# Editing a nanobody against an arthropod sulfiredoxin

The starting design was a 120-residue nanobody set against an arthropod sulfiredoxin. All structures and binding outcomes described here were computed, and none was tested by experiment.

Target sequence: MDNTIHSAGIAEVHNVPMSVIKRPIPSVLDEPKVQSLMATINSESSEGEVPPVDILWIIGSEGGNYYFSFGGCHRFEAYKRLNRETIKAKLVRSTLGDLYHYMGSSAPKYLA

Starting nanobody: EVQLVESGGGLVQAGGSLRLSCAASGFTFSNAYMDWYRQAPGKQRVVVASITTSGSTTYSNSVKGRFTISRDNAKNTVYLQMNSLKPEDTAVYYCAAHEVLGGGIARLYWGQGTQVTVSS

Predicted complex (target, then binder):
Amino acid sequence: MDNTIHSAGIAEVHNVPMSVIKRPIPSVLDEPKVQSLMATINSESSEGEVPPVDILWIIGSEGGNYYFSFGGCHRFEAYKRLNRETIKAKLVRSTLGDLYHYMGSSAPKYLA
Amino acid sequence: EVQLVESGGGLVQAGGSLRLSCAASGFTFSNAYMDWYRQAPGKQRVVVASITTSGSTTYSNSVKGRFTISRDNAKNTVYLQMNSLKPEDTAVYYCAAHEVLGGGIARLYWGQGTQVTVSS
């Protein structure tokens, strides 16, 4: 029998403030794809079809919450260009070791 | 010490209304994006309404047009007005806050939840 804390914390969808999301790896963008997503997000009938972006969610040693995005670059760019204050995101509770997988030696050694 | 304390839950007949309140303390409320989540029995907790520091709101499709989120920064309180309630709205409702600290850092706080039960 699974504990509800584990299940509830890992796959939840949140409206995350754009201002706290870090994307440390430069995006390679297909401009027509960004424009298509912007149109979809702006349409009330189709906005729900845009999947949430995956975000690595790390809680630091002093309680800071850190939000790292590596995938979903076209969706992220579309929300940014539309000046949206939040983005729908699936938060995946993660560790500094998980960041190392993406960033290698560029990953922070410590998050407070 | 941070606290988010929900109130206003209860038992209500389908078609009725409830107003939830969430009183916040221990952080800078005006820097926080505020959310209401709900968790129905046996289901994952999902966001139903959000309000930004500028007052911009977002709703899930299941509650749009029936629920209204609002905030009063002078009282450090966020509200959820729930109208035209359906049995499907039965859940524990949680208040949450993303306090934005600058430098790309946030803190996420949760309330204890308040039960809403909608009978048919």
């Amino acid at each position: 029998m699974d504990n509800t804390i584990h299940s509830a914390g890992i796959a939840e969808v949140h409206n995350v403030p754009m201002s706290v999301i870090k994307r440390p790896i430069p995006s390679v963008l297909d401009e027509p794809k960004v424009q298509s997503l912007m149109a979809t997000i702006n349409s009330e009938s189709s906005e729900g079809e845009v999947p949430p972006v995956d975000i690595l969610w790390i809680i630091g040693s002093e309680g800071g919450n850190y939000y790292f995005s590596f995938g979903g670059c076209h969706r992220f760019e579309a929300y940014k260009r539309l000046n949206r204050e939040t983005i729908k995101a699936k938060l995946v509770r993660s560790t500094l070791g998980d960041l190392y997988h993406y960033m290698g030696s560029s990953a922070p050694k410590y998050l407070a | 010490e941070v606290q988010l304390v929900e109130s206003g839950g209860g038992l209500v007949q389908a078609g009725g209304s409830l107003r939830l309140s969430c009183a916040a303390s221990g952080f800078t409320f005006s820097n926080a994006y505020m959310d209401w989540y709900r968790q129905a029995p046996g289901k994952q907790r999902v966001v139903v309404a959000s309000i930004t520091t500028s007052g911009s709101t977002t709703y899930s499709n299941s509650v749009k047009g029936r629920f209204t989120i609002s905030r009063d920064n002078a009282k450090n309180t966020v509200y959820l007005q729930m109208n035209s309630l359906k049995p499907e709205d039965t859940a524990v409702y949680y208040c949450a806050a993303h306090e934005v600290l600058g430098g790309g850092i946030a803190r996420l706080y949760w309330g204890q939840g308040t039960q809403v039960t909608v009978s048919s």

Numbering runs sequentially along each chain and follows no antibody scheme. Residues belong to the binder unless marked as the target's.

The nanobody used its framework as well as its loops. Framework residues Y37 and W110 lay against target H14, and R45 formed a salt bridge with target E12. Y33 in CDR1 rested on target P17, E85 and T86. In CDR2, S50 hydrogen-bonded to target N15, while T52 and S54 bonded to target E85. CDR3 spread across target P17 and V20 and along the target strand from N65 to Y67.

Each mutant was made from the running best, initially this design, and compared with it.

## Mutant 1: N31D, H98F and A106F

N31 in CDR1 had no steady target contact. In CDR3, H98 lay on target P17 and hydrogen-bonded to target Y67, while A106 bonded backbone to backbone with target N65. With N31D, H98F and A106F, the binder was expected to bind far less tightly. The mutant could not be placed reliably on the target, and no single edit could be blamed.

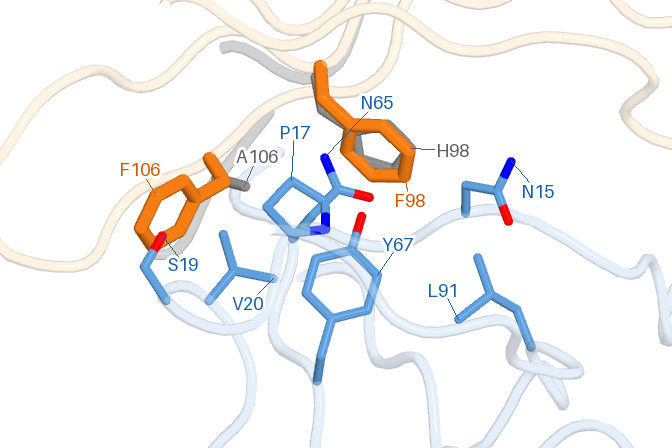
A106F and H98F near target P17, V20 and Y67, with old side chains gray, new ones orange and target residues blue. In every panel, a dashed line is a polar contact in that particular model; the text counts only contacts that most of the models share.

## Mutant 2: I105G

I105G removed a CDR3 side chain that leaned on target Y66. Predicted binding under this edit was severely impaired, and no dependable binding geometry emerged. Glycine gives up hydrophobic contact and frees the backbone, which this version of the interface may have been too fragile to absorb.

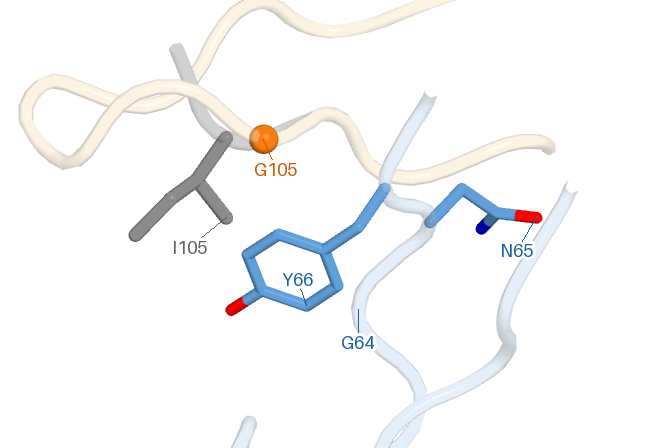
I105G beside target G64, N65 and Y66.

## Mutant 3: S50E, S56T and I105V

In CDR2, S50 hydrogen-bonded to target N15 and S56 grazed target E85. In CDR3, I105 met target Y66. The S50E, S56T and I105V variant's affinity was estimated to be far lower than that of the running best. Its position on the target was uncertain. A long, charged glutamate may have fitted poorly beside target N15, though the edits were not separated.

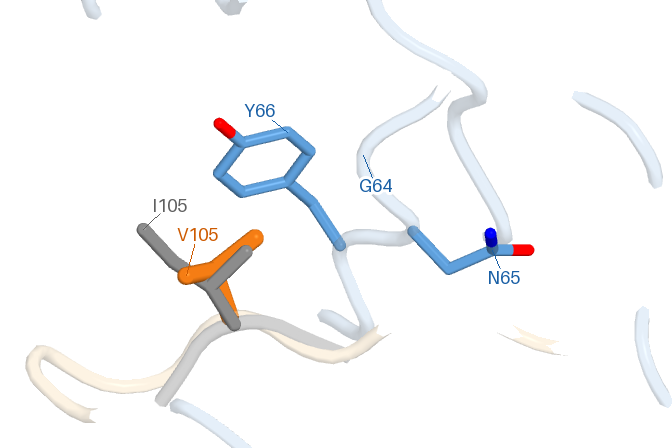
I105V next to target N65 and Y66.

## Mutant 4: G104K

G104 in CDR3 brushed target S19, V20, K22 and N65. With G104K, the binder was expected to bind much less tightly. No new contacts could be assigned with confidence. The loop may have needed glycine's small size or unusual backbone angles, and lysine would also have brought positive charge near target K22.

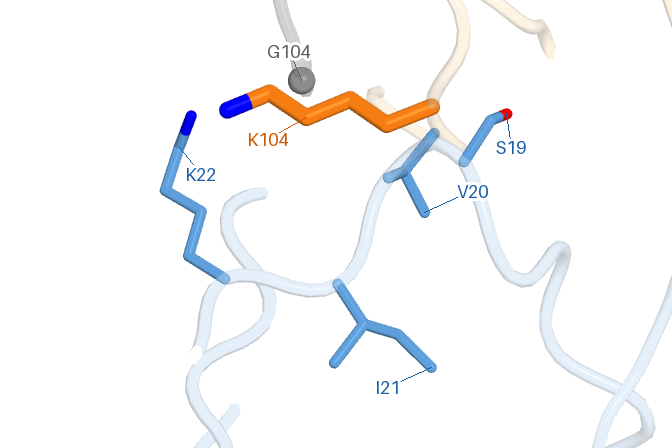
G104K overlaid on the earlier design's pose, near target S19, V20 and K22.

## Mutant 5: A106F

This edit enlarged A106, whose backbone paired with that of target N65. Modelled binding under A106F alone was strongly impaired, leaving no trustworthy complex. Backbone hydrogen bonds require a close approach, so a bulky ring plausibly disturbed how CDR3 sat. This edit could have been enough to explain mutant 1.

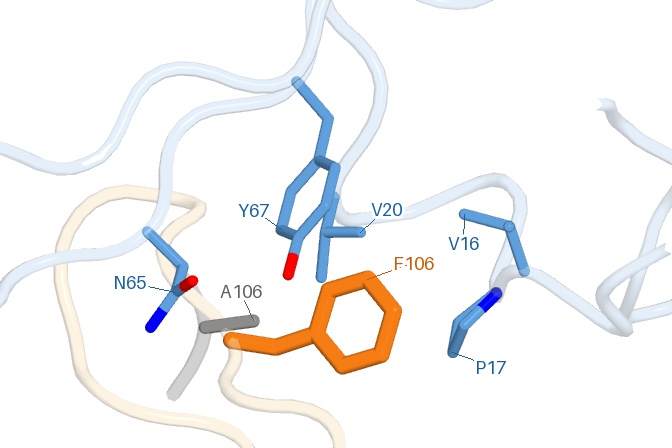
A106F among target V16, P17, V20, N65 and Y67.

## Mutant 6: T58Y and R107N

T58 in CDR2 lightly touched target N15 and T86, and R107 in CDR3 lay against target G63. The affinity of the T58Y and R107N variant was estimated to fall far below that of the running best. Its placement was unreliable, and the old contacts offered no clear explanation.

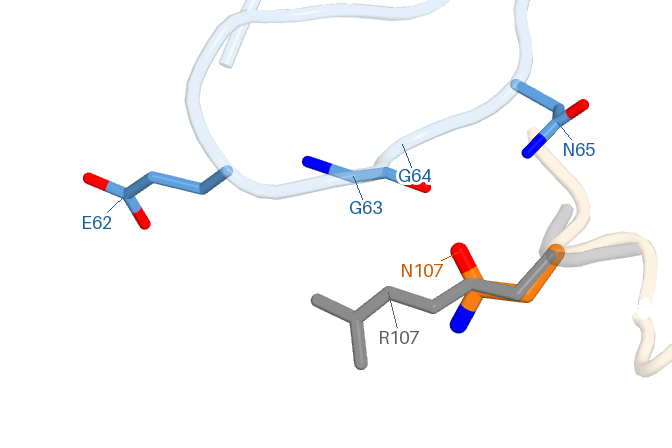
R107N overlaid on the earlier design's pose, beside target E62, G63 and N65.

## Mutant 7: T52Y, G104E and A106Q

T52 hydrogen-bonded to target E85, G104 skimmed the surface around target V20, and A106 paired with the backbone of target N65. With T52Y, G104E and A106Q, much weaker binding was expected. No convincing arrangement was found. Each edit enlarged a small residue close to the target, so crowding at any of these sites was possible.

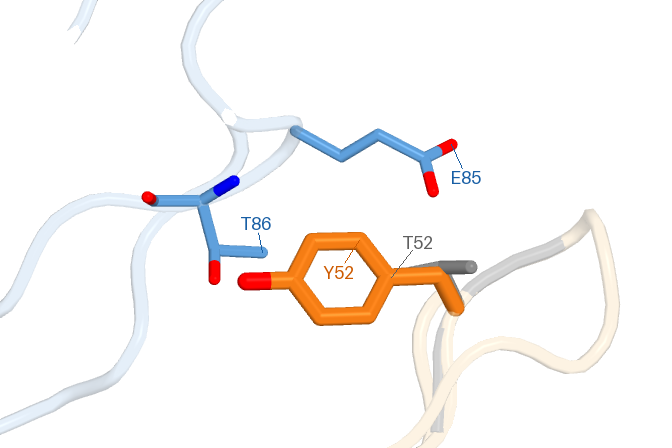
T52Y overlaid on the earlier design's pose, near target E85 and T86.

## Mutant 8: I105L and A106F

These CDR3 neighbours met the same target strand, I105 at target Y66 and A106 at target N65. Under I105L and A106F, computed binding was greatly impaired, and the complex was poorly defined. Reshaping residue 105 apparently did not make up for phenylalanine at 106. The starting design remained the running best.

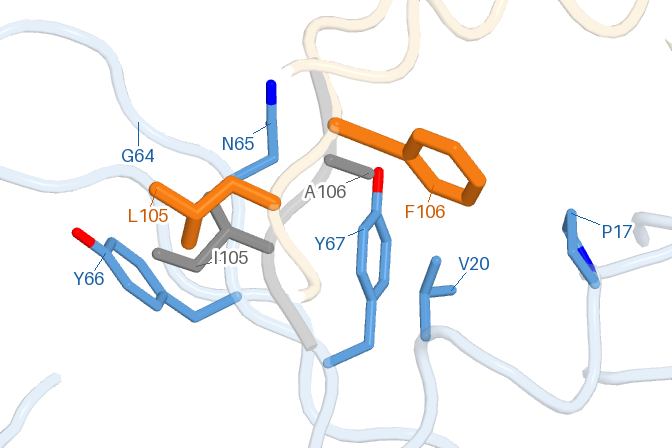
A106F and I105L near target V20, N65, Y66 and Y67.

## Mutant 9: S50T, H98F and R107K

S50 hydrogen-bonded to target N15, H98 met target P17 and bonded to target Y67, and R107 rested on target G63. The S50T, H98F and R107K variant's affinity was estimated to be higher than that of the running best, and all three edits were carried forward.

T50 kept the bond to target N15. F98 gave up histidine's hydrogen bond but nestled against target V16, P17 and Y67, while K107 only grazed target G63 and N65. Elsewhere, the backbone of A106 gained a bond to target Y67, and L108 left target W57. Phenylalanine probably suited its largely nonpolar surroundings, although this mutant alone could not apportion the credit.

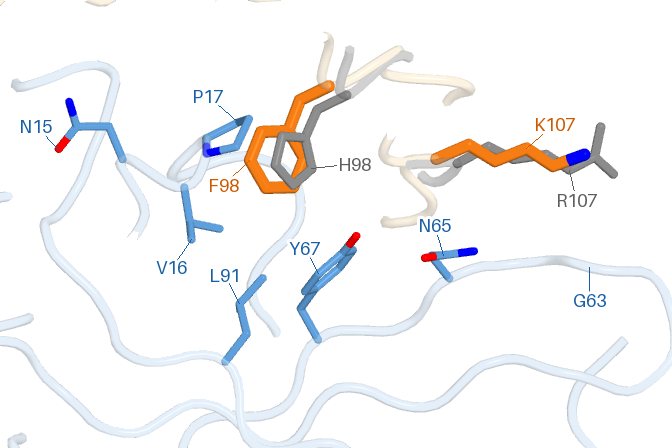
H98F and R107K with target V16, P17, G63, N65 and Y67.

## Mutant 10: K107N

K107 made only glancing contact with target G63 and N65. With K107N, the binder was expected to bind more tightly, and this mutant became the running best. N107 formed a hydrogen bond to target N65. A short amide can both donate and accept hydrogen bonds, and probably matched that partner better than a long, flexible cation did.

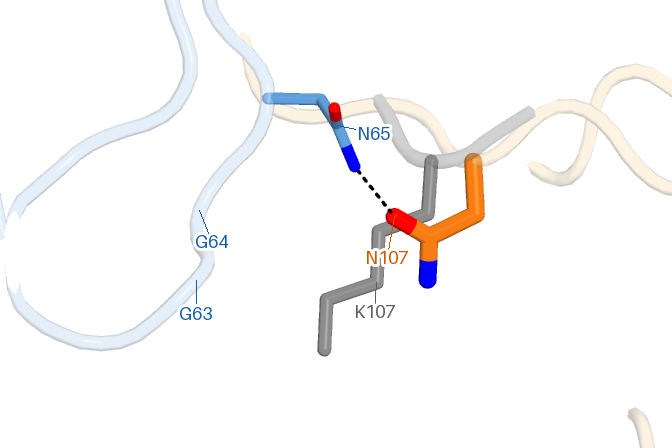
K107N beside target G63, G64 and N65.

## Mutant 11: A106S

A106 now sat against target V20, with its backbone bonded to target Y67. Predicted binding under A106S was severely impaired. S106 still touched target V20 and hydrogen-bonded to target Y67, so the contacts did little to explain the drop. One possibility was the cost of burying a hydroxyl beside a nonpolar valine.

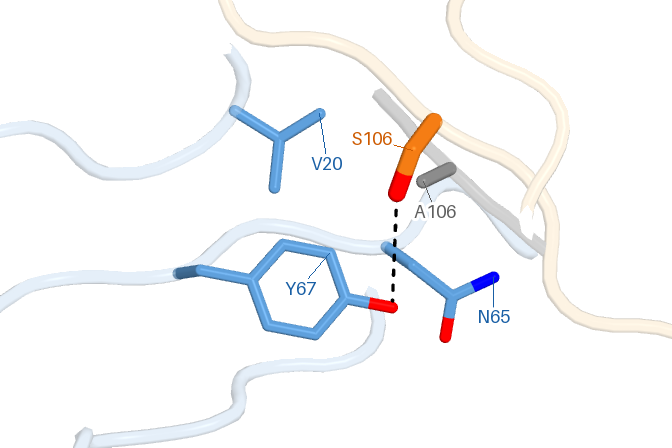
A106S near target V20, N65 and Y67.

## Mutant 12: T50S and I105A

T50 hydrogen-bonded to target N15, and I105 leaned on target Y66. The T50S and I105A variant's affinity was estimated to be close to that of the running best, which was retained. S50 and A105 kept those contacts, though Y33 lost its contact with target E85. In this background, neither threonine's extra methyl nor isoleucine's bulk seemed essential.

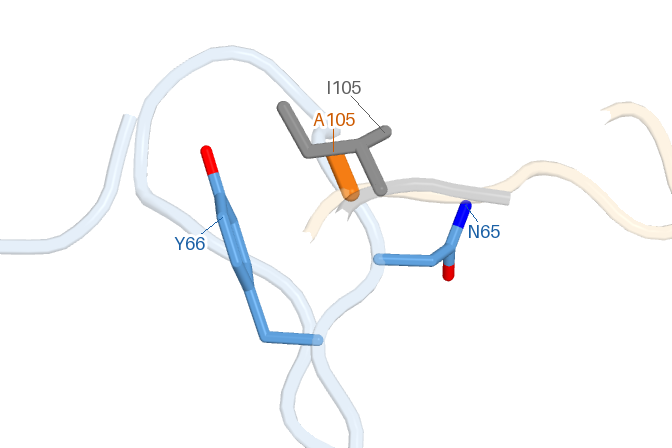
I105A beside target N65 and Y66.

## Mutant 13: T58S

T58 lay just within reach of target N15 and T86. With T58S, the binder was expected to bind about as tightly, and the edit was not kept. S58 made the same faint contacts, while framework Q44 gained a hydrogen bond to the backbone of target I10. The threonine methyl probably contributed little.

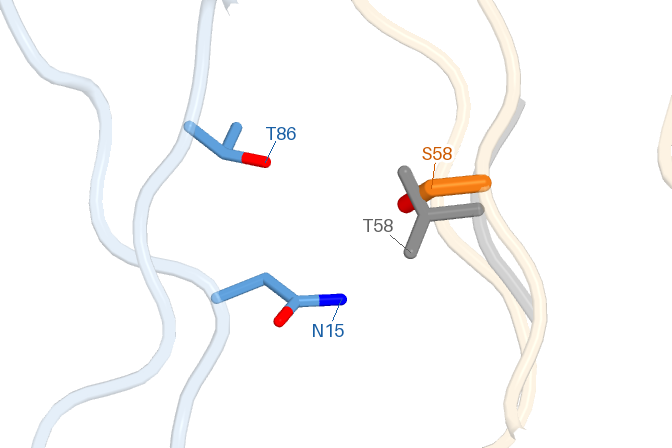
T58S near target N15 and T86.

## Mutant 14: I105G, A106F and N107R

I105 contacted target Y66, A106 met target V20 and Y67, and N107 hydrogen-bonded to target N65. Modelled binding under I105G, A106F and N107R was heavily impaired.

G105 only skimmed the target, and R107 lacked the bond to target N65. F106 kept its backbone bond and pressed against target V16, V20 and Y67, while F98 lost target Y67 and met target H14. The two rings may have competed for one patch, though the lost hydrogen bond could also have mattered. Added contacts at one residue did not guarantee a better interface.

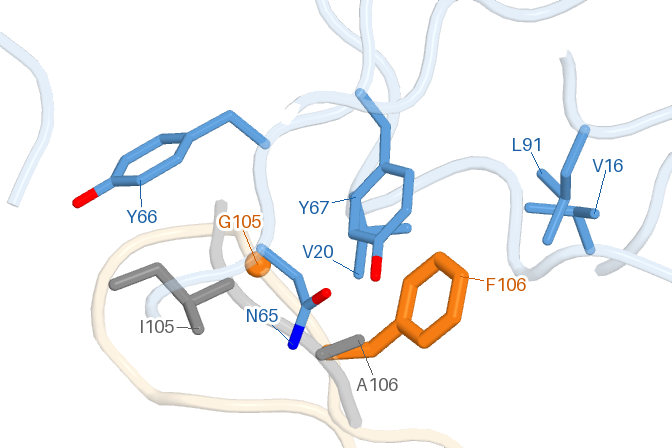
A106F and I105G among target V16, V20, Y66 and Y67.

## Mutant 15: T50S, F98H and I105A

T50 bonded to target N15, F98 covered target V16, P17 and Y67, and I105 touched target Y66. The T50S, F98H and I105A variant's estimated affinity was far lower than that of the running best, and its placement was uncertain. Only F98H distinguished it from mutant 12, which pointed to position 98. The more polar histidine was probably a poor substitute on this hydrophobic patch.

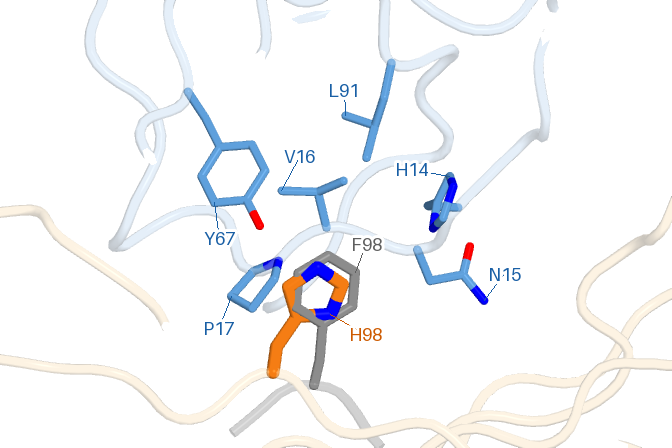
F98H facing target V16, P17 and Y67.

## Mutant 16: T58S, F98M and A106W

T58 grazed target N15 and T86, F98 lay on target V16, P17 and Y67, and A106 adjoined target V20. With T58S, F98M and A106W, the binder was expected to bind far less tightly. No reliable complex emerged. Because T58S alone had been neutral, the likelier causes were the flexible methionine at 98, the large tryptophan at 106, or both.

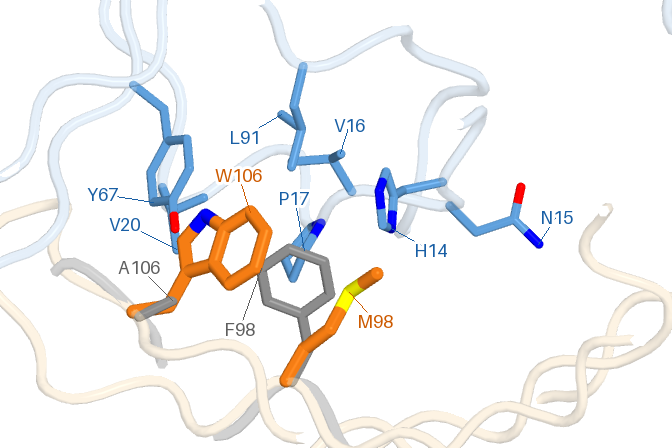
F98M and A106W near target V16, P17, V20 and Y67.

## Mutant 17: F98L, G104D and L108G

F98 occupied the patch around target P17, G104 brushed target V20, K22 and N65 to Y67, and L108 lightly touched target H14 and L91. Computed binding under F98L, G104D and L108G was sharply impaired, with no dependable contacts to inspect. Losing the aromatic ring or shifting where CDR3 could flex may each have contributed.

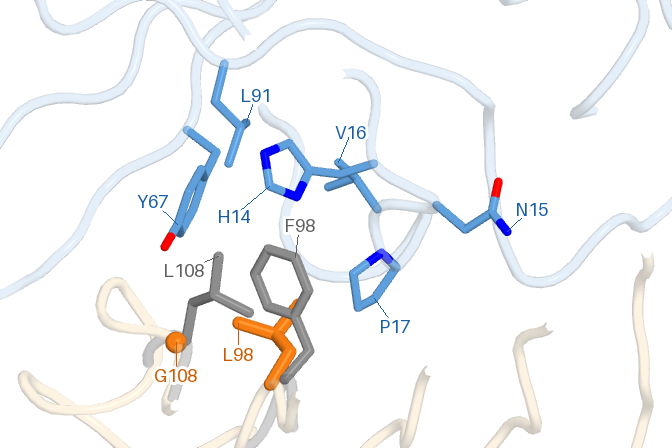
F98L and L108G overlaid on the earlier design's pose, near target H14, P17, Y67 and L91.

## Mutant 18: T50S, G104Q and A106F

T50 bonded to target N15, G104 passed close to target V20 and K22, and A106 met target V20 and Y67. The T50S, G104Q and A106F variant's affinity was estimated to be far below that of the running best. Its binding geometry was unresolved. Serine at 50 had been tolerated in mutant 12, so added bulk at 104 or 106 was the more plausible cause.

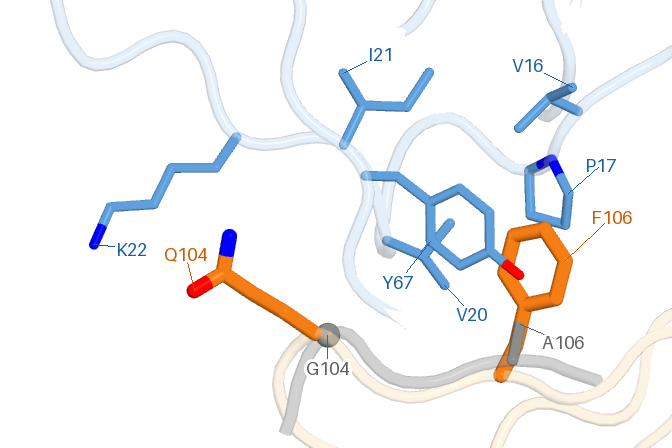
A106F and G104Q near target P17, V20, K22 and Y67.

## Mutant 19: T58Y and I105G

T58 made only faint contact with target N15 and T86, while I105 rested on target Y66. With T58Y and I105G, the binder was expected to bind more tightly, and both edits were kept.

Y58 lay across target R84, E85 and T86 and hydrogen-bonded to the backbone of target E85. G105 merely brushed target V20, N65 and Y66, and W110 lost its contact with target H14. Tyrosine's broad ring and long reach may have outweighed these losses, although neither edit was tried alone in this background. Both had appeared in much poorer mutants of the starting design, suggesting that their effects depended on the rest of the interface.

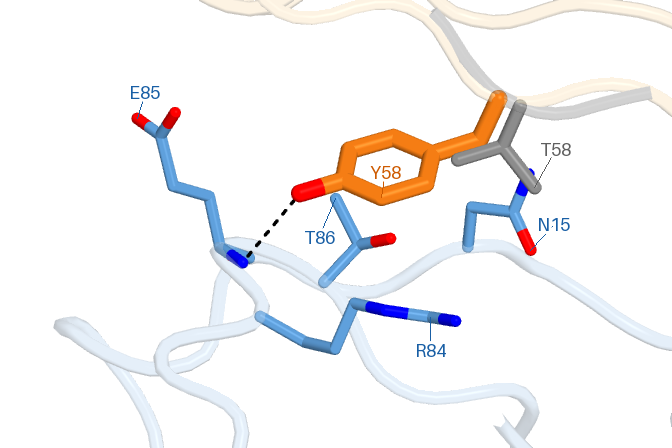
T58Y with target N15, R84, E85 and T86.

## The design with S50T, T58Y, H98F, I105G and R107N

Mutant 19 was the best design overall. It had a confidently modelled interface and was predicted to bind far better than the starting nanobody.

Final sequence: EVQLVESGGGLVQAGGSLRLSCAASGFTFSNAYMDWYRQAPGKQRVVVATITTSGSTYYSNSVKGRFTISRDNAKNTVYLQMNSLKPEDTAVYYCAAFEVLGGGGANLYWGQGTQVTVSS

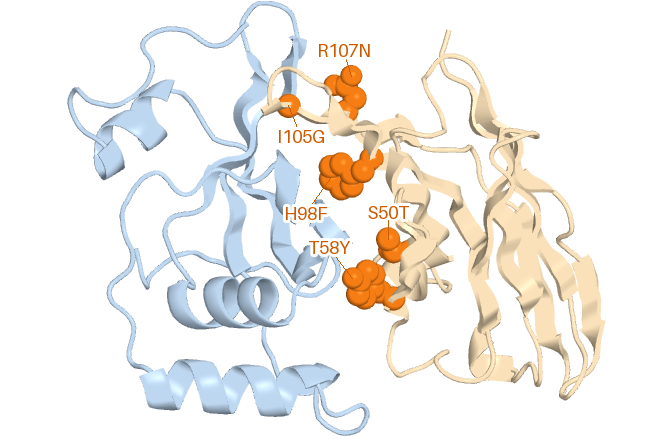
The whole final complex, with the target pale blue, the binder pale orange and side chains that differ from the start as orange spheres.

## What this target wants from a binder

In CDR3, the predictions favored phenylalanine at 98 against target V16, P17 and Y67, with V100 covering target P17 and V20. They favored alanine at 106, small and nonpolar, with its backbone bonded to target N65 and Y67. At 107, asparagine offered target N65 a hydrogen bond that lysine and arginine did not.

In CDR2, they favored a small hydroxyl side chain at 50 for target N15 and, in the final background, tyrosine at 58 along target R84 to T86. T52, S54 and S56 all hydrogen-bonded to target E85. Y33, Y37 and the salt bridge from R45 to target E12 also supported the final interface, though none of these was edited.

The predictions argued against serine or bulky residues at 106 and against histidine at 98. Every replacement of G104 also fared poorly, as did methionine and leucine at 98, although of these only G104K was tried alone. Position 105 accepted a small residue only in designs that already carried F98 and N107, so an edit rejected in one background may deserve another try once the surrounding interface has changed.